Scientist: The target is a type II toxin-antitoxin system RelE/ParE family toxin from Reichenbachiella: MAKQVIWTNTAREERQKILEKYFKRDGHKNECKKLAFLIRSNVKFLSNYNFAGIESSYSGMRETTCGSCTLFYKIRNSSLTITGIFENRSKK

The starting nanobody is: QVQLQESGGGLVQPGGSLTLSCAASGYDFTIYATGWFRQAPGKENEGVAAISSRSGRTTYADSVKGRFTISRDNAKDTVYLRMNSLKPEDTAIYYCASYVRDRSTGKYYIYWGQGTQVTVSS

Predicted structure:
């Protein structure tokens, strides 16, 4: 069963700012579309299948690379909450 | 470094068969779940099949149940998707993904392959 996906208000605002930045920077909008697709795909992965043996009582924040961004999230038995997303500034 | 690489895509007639491979490196994929996802032109990404960590339990999307089989070969560090009775609506780019704990940070990351095209033409 897929988990309910919840974006916090903060995370939604952060996502919008990043996508607007990419849209303005990318004259063909391809990089914005690629990033948007990758964000949706990572969220879909986390919500649809119990792939990683996530503990049922997990209370800490996890993070994952999402293209040039980092996605912050919490997984519960019935919900996936996206708590933040920010653009990585360094490739180190 | 964690890497996933898909292969085995191609052009096939309706009713035909293909087997996709997802070769994993840089981690012990046998203790992490691996999933197959697909994106058709103009559509959102959807989950197709997954094989869970350790236990090897499998999950399938309703649209592919009975036609697709996911399996794992631990000796080759490879996950397979056997696709039978292919239909034009199975046409998509197929991606494998795994949710892996980075030993140095203790944090979990989703790693995606680059994708392999499957085309089922009538």
């Amino acid at each position: 069963m897929a988990k309910q996906v919840i974006w916090t208000n903060t995370a939604r605002e952060e996502r919008q700012k990043i996508l607007e930045k990419y849209f303005k920077r990318d004259g063909h909008k391809n990089e914005c579309k690629k990033l948007a697709f990758l964000i949706r795909s990572n969220v879909k992965f986390l919500s649809n299948y119990n792939f990683a043996g996530i503990e049922s009582s997990y209370s800490g924040m996890r993070e994952t690379t999402c293209g040039s961004c980092t996605l912050f999230y919490k997984i519960r038995n019935s919900s996936l909450t996206i708590t933040g997303i920010f653009e990585n500034r360094s490739k180190k | 470094q964690v890497q996933l690489q898909e292969s085995g895509g191609g052009l096939v007639q309706p009713g035909g068969s293909l087997t996709l491979s997802c070769a994993a490196s840089g981690y012990d994929f046998t203790i992490y779940a691996t999933g197959w996802f697909r994106q058709a032109p103009g559509k959102e990404n959807e989950g197709v099949a997954a094989i869970s960590s350790r236990s090897g339990r499998t999950t399938y999307a309703d649209s592919v149940k009975g036609r697709f089989t996911i399996s794992r070969d631990n000796a080759k560090d490879t996950v397979y998707l056997r696709m039978n009775s292919l239909k034009p609506e199975d046409t998509a780019i197929y991606y494998c993904a795994s949710y892996v704990r980075d030993r140095s940070t203790g944090k979990y990351y989703i790693y995606w392959g680059q994708g392999t095209q499957v085309t089922v033409s009538s």

Where do they meet?

Colleague: Numbering each chain sequentially, without an antibody scheme, the binder's CDR3 and framework gather around target F45, on a helix with N42 and L46. CDR3 also reaches target loop residue I54 and strand residues E63 and T65. All structures and effects on binding here are computed, not measured, and reflect how a structure prediction model judges the interface.

Scientist: What does I110L in CDR3 do?

Colleague: That mutant is expected to be a weaker binder. I110 rests against target N42, F45 and L46, while the leucine version has no reliable placement. The side chain's shape may matter as well as its hydrophobicity.

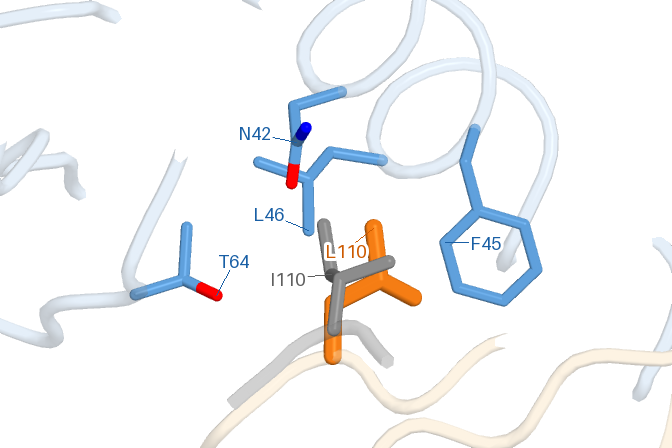
I110L beside target N42, F45 and L46, with the old side chain gray, the new one orange and target residues blue. Throughout, dashed lines are the polar contacts of just the one model drawn; only those that persist from model to model count as bonds in the text.

Scientist: And D28N in CDR1, with Y99D and K107R in CDR3?

Colleague: Again a weaker binder is predicted, with an uncertain pose. D28 has no lasting contact, K107 forms a salt bridge with target E63, and Y99 touches target F45, L46 and I54 while hydrogen bonding to Y73. A charge on that nonpolar patch could be costly, but the edits aren't separated.

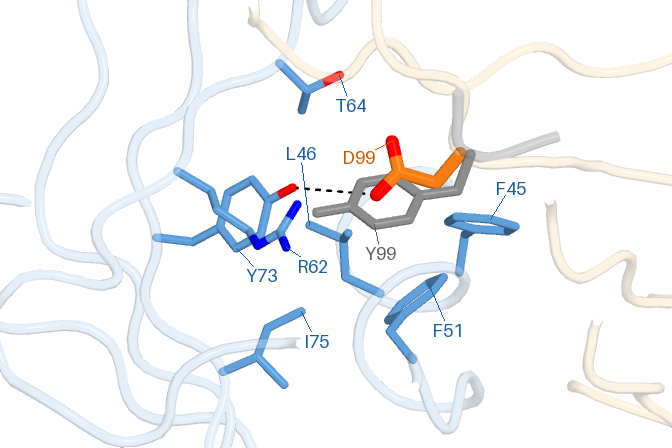
Y99D near target F45, L46 and Y73.

Scientist: What about Y99A, Y108W and I110F, all in CDR3?

Colleague: This too is expected to bind more weakly, so the start remains the working design. Y108 only grazes the target strand, but Y99 and I110 both cover target F45 and L46. Shrinking one while enlarging the other may spoil that fit, though no dependable pose shows it.

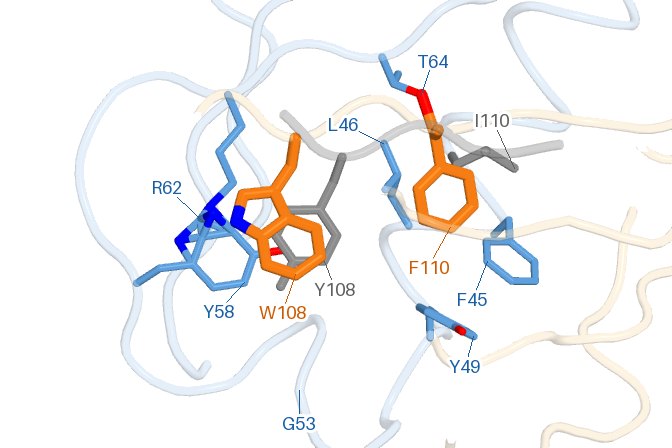
I110F and Y108W with target F45, L46, R62 and T64.

Scientist: How about A33V in CDR1 with Y108N?

Colleague: A far stronger binder is expected, and it becomes the working design. A33 only brushes target A52, whereas valine reaches target F45 and F51. N108 makes a backbone-to-backbone hydrogen bond with target T65. The binder shifts, gaining framework contacts with target K44 and Y49 and losing the K107 salt bridge. Neither edit can take sole credit.

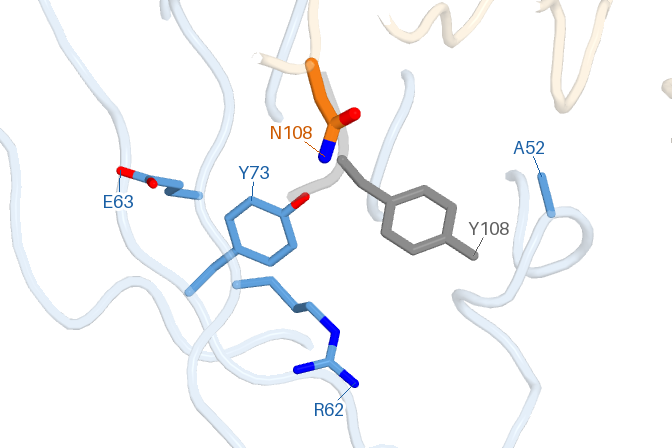
Y108N among target A52, R62, E63 and Y73.

Scientist: Suppose we then make N108W?

Colleague: Predicted binding is about the same, and asparagine stays. Both residues bond to target T65 through the backbone, which may explain the tolerance.

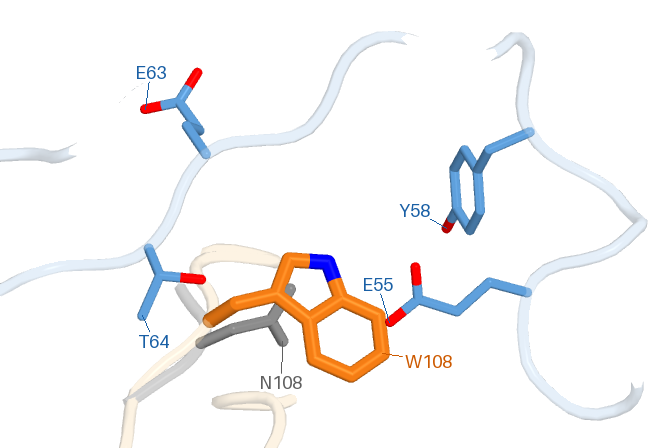
N108W near target E55, Y58, E63 and T64.

Scientist: What comes of Y32H in CDR1?

Colleague: It is expected to be a comparable binder. Histidine meets target I54, where tyrosine has no consistent partner, but the extra contact brings no evident benefit. Y32 stays.

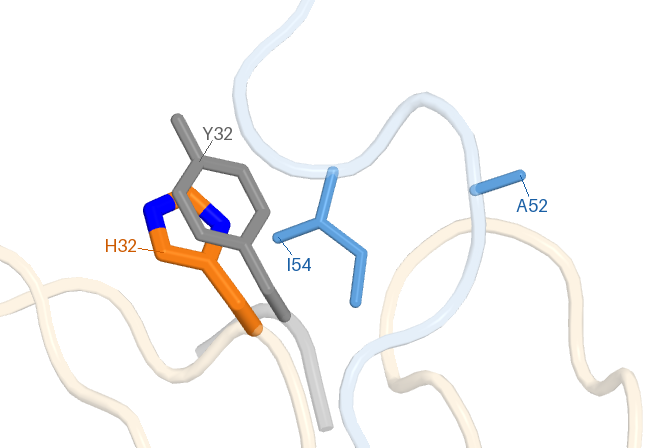
Y32H beside target A52 and I54.

Scientist: And G35E in CDR1, with Y99D and Y109N in CDR3?

Colleague: The prediction is a far weaker binder that can't be placed reliably. G35 lies just within reach of target F45 and Y49, Y99 covers target F45, I54 and T64, and Y109 leans on target T65. Two new acids near a nonpolar surface, or two lost rings, could be responsible.

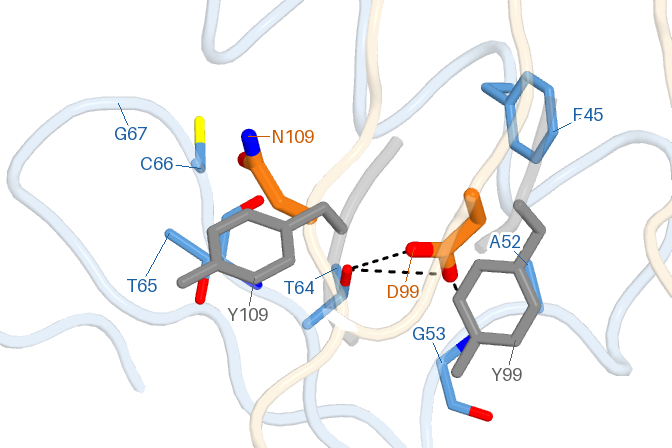
Y99D and Y109N with target F45, T64 and T65.

Scientist: What about G35R with N108D?

Colleague: This is also expected to be a far weaker binder, with no trustworthy pose. Arginine may not fit where glycine approaches target F45 and Y49. Aspartate might also be repelled by target E63, near the backbone bond that N108 makes.

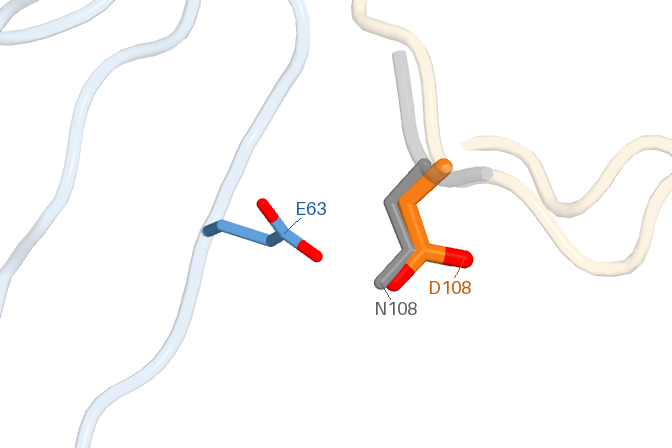
N108D near target E63, with the mutant laid onto the earlier design's pose.

Scientist: How do Y32F, I110V and the CDR2 edit S52F fare together?

Colleague: They give a predicted weaker binder. Position 32 still lacks a stable contact, and F52 settles against target F51, which serine only skims. V110 keeps target N42 and F45 but loses L46 and T64, so its shorter reach is one possible cause.

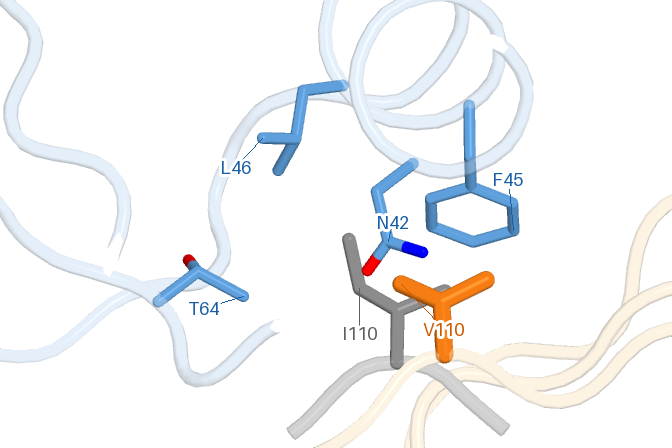
I110V against target N42, F45, L46 and T64.

Scientist: And Y99L alone?

Colleague: That mutant is expected to be a stronger binder and becomes the working design. Leucine keeps target F45 and trades I54, T64 and the Y73 hydrogen bond for target Y58 and M61. The pose moves, bringing binder S52 against target I54. A smaller hydrophobic side chain seems to fit better here.

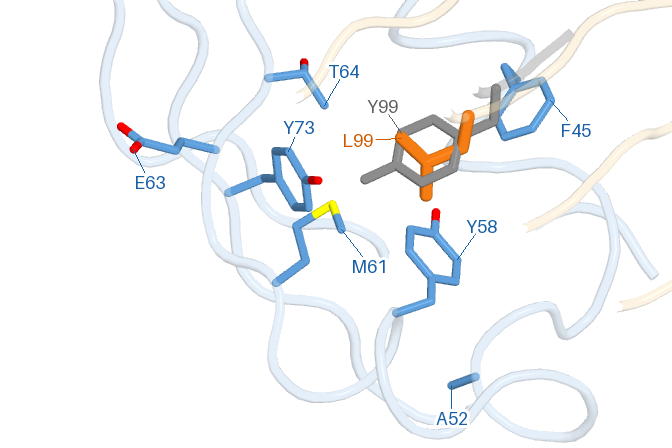
Y99L among target F45, Y58, M61 and Y73.

Scientist: What about A50I in CDR2 with L99V?

Colleague: Expected binding is little changed, so neither is adopted. Position 50 goes from target Y49 and F51 to M1, N48 and Y49. Position 99 keeps target F45 and swaps Y58 and M61 for A52. As the binder shifts, N108 gains a hydrogen bond to the target A52 backbone, but binder W36 and V48 lose theirs to target Y49. The gains and losses may cancel.

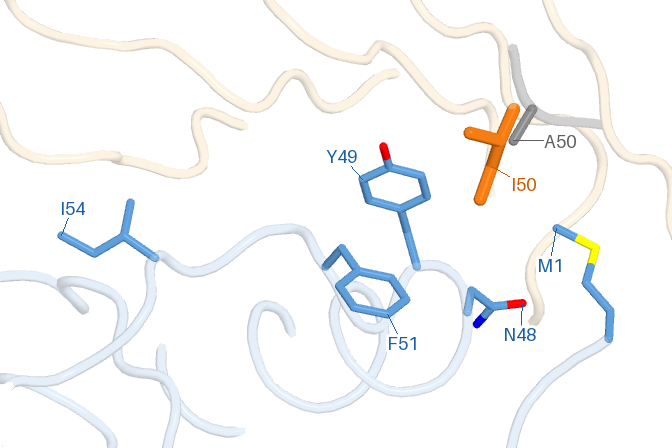
A50I with target M1, N48, Y49 and F51.

Scientist: And L99V by itself?

Colleague: A far weaker binder is predicted. Valine holds only target F45, losing Y58 and M61, and binder S52 leaves target I54. So A50I apparently compensates in the paired mutant, perhaps through a pose that suits valine.

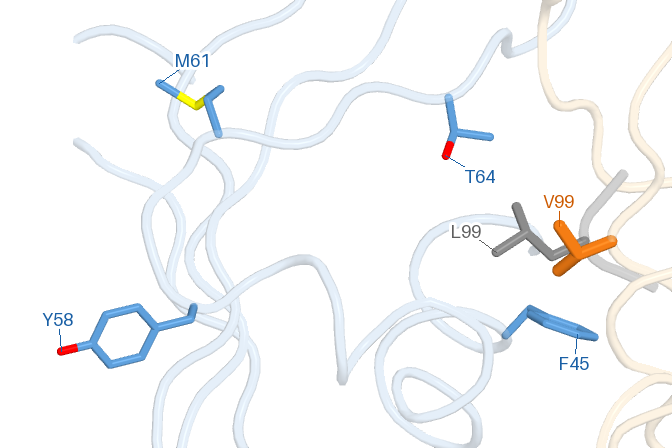
L99V near target F45, Y58 and M61.

Scientist: What if A50I and L99V come with K107Q?

Colleague: This is expected to be a stronger binder, and all three enter the working design. I50 and V99 make the same contacts as in the pair, with a similar shift. Only K107Q distinguishes the two mutants. Lysine merely grazes target T65 in the previous working design, whereas glutamine hydrogen bonds to target E63, plausibly supplying the gain.

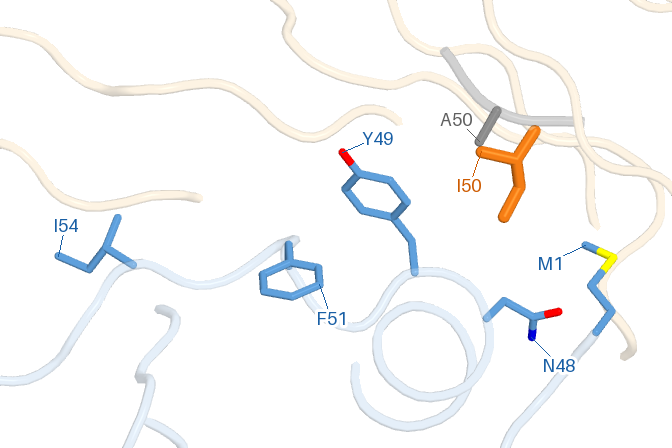
A50I beside target M1, N48 and Y49.

Scientist: What does reverting with V33A do?

Colleague: It leaves predicted binding roughly level, so valine stays. Alanine loses target F45 but keeps Y49, suggesting that this F45 contact is dispensable in the current pose.

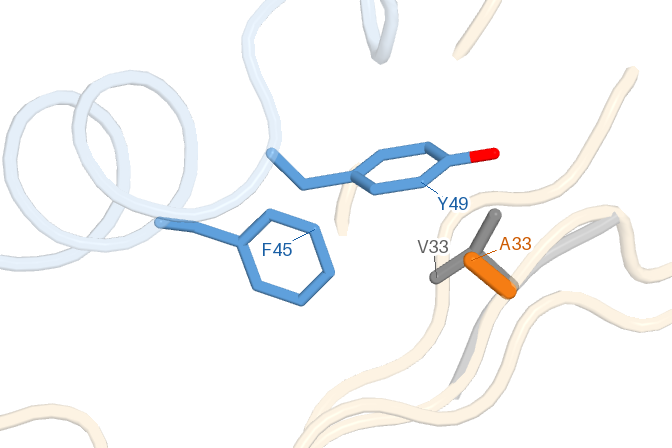
V33A next to target F45 and Y49.

Scientist: And V33A with F29Y in CDR1 and Y109H?

Colleague: Together they are expected to make a stronger binder, the new working design. Neither residue at 29 holds the target steadily, A33 keeps target Y49, and histidine lies on target T65 as tyrosine does. Binder S52 gains a hydrogen bond to target Y49. Since V33A alone is neutral, the other edits probably contribute, though their own contacts don't explain how.

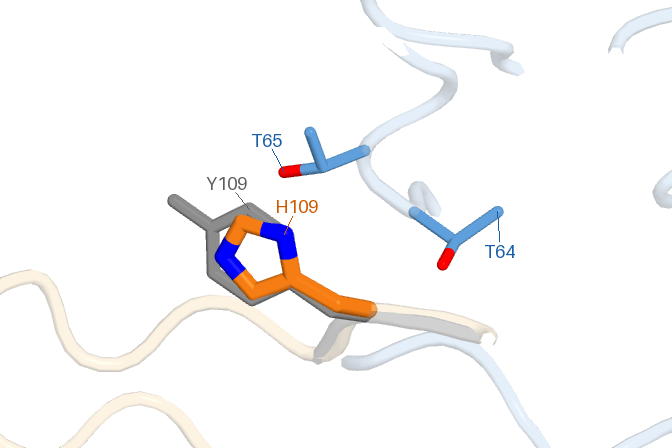
Y109H beside target T64 and T65.

Scientist: How about I50V, V99A and N108K?

Colleague: That is predicted to be a weaker binder. The shorter residues at 50 and 99 lose target M1 and A52, respectively. K108 keeps backbone bonds to the strand, but drops the bond to target A52 and brings positive charge near target R62. Binder S52 also loses its hydrogen bond. Any of these could outweigh the contacts gained elsewhere.

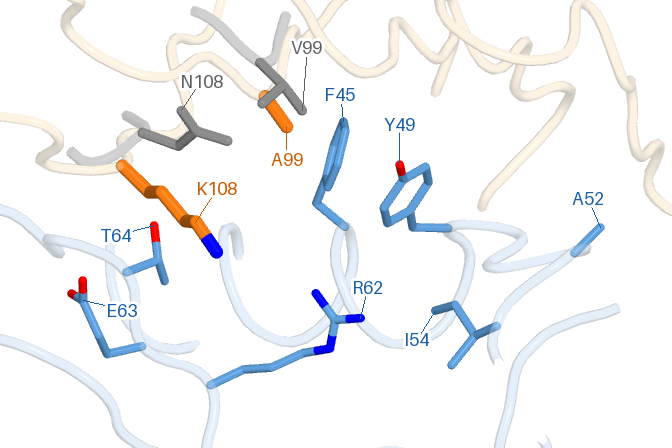
N108K and V99A with target F45, A52, R62 and T64.

Scientist: What happens with V99L now?

Colleague: A far weaker binder is expected. Leucine adds target Y49 to F45 and A52, but the binder moves: its E44 loses a salt bridge with target K44, its F37 leaves target N48, and its I50 leaves target M1. The preferred size at 99 seems to depend on the surroundings, with leucine suiting A50 and valine suiting I50.

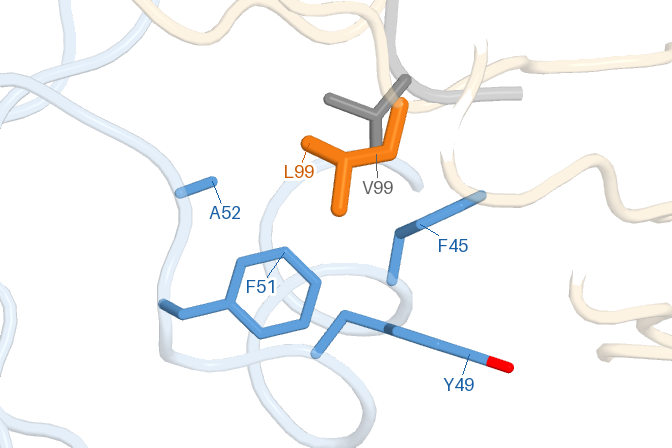
V99L among target F45, Y49, F51 and A52.

Scientist: And G35F?

Colleague: This mutant is expected to be a far weaker binder, and its pose is unresolved. Glycine just brushes target F45, probably leaving no room for a ring. Crowding would also fit the glutamate and arginine mutants, although those carry other edits.

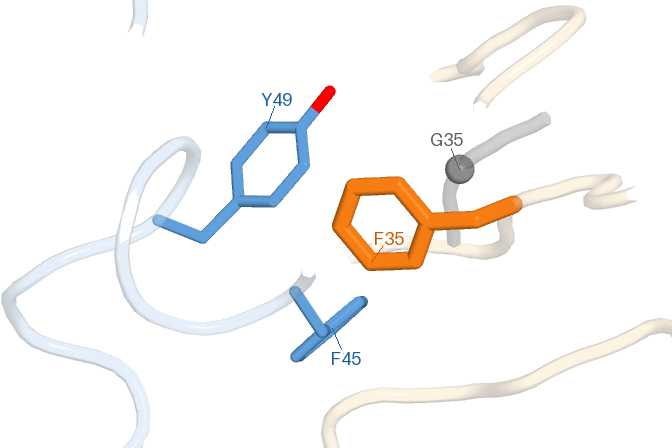
G35F near target F45 and Y49.

Scientist: Which design comes out best overall?

Colleague: The one carrying F29Y, A50I, Y99V, K107Q, Y108N and Y109H, with alanine restored at 33. Its interface is confidently modelled, and it is expected to be a far stronger binder than the start: QVQLQESGGGLVQPGGSLTLSCAASGYDYTIYATGWFRQAPGKENEGVAIISSRSGRTTYADSVKGRFTISRDNAKDTVYLRMNSLKPEDTAIYYCASVVRDRSTGQNHIYWGQGTQVTVSS

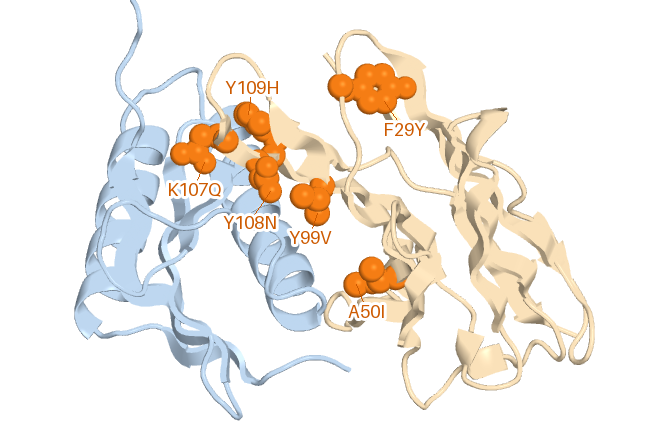
The final complex, with the target pale blue, the binder pale orange and side chains that differ from the start as orange spheres.

Scientist: So what does this target want from a binder?

Colleague: The predictions favor a close nonpolar fit around target F45, supplied by binder F37, A97, V99, I110 and W112. Binder A33 and I50 cover target Y49, and positions 50 and 99 are best chosen together. Along the target strand, they favor polar CDR3 residues: Q107 bonding to target E63, N108 to the backbones of target A52 and T65, and H109 resting on T65. The binder's E44, S52 and W112 add polar links to target K44, Y49 and N42, respectively.

They favor keeping glycine at binder position 35 and isoleucine at 110, and they disfavor leucine at 99 alongside I50. Mutants with aspartate or alanine at 99, or a charge at 108, are also predicted to bind more weakly, though that warning rests only on combined edits.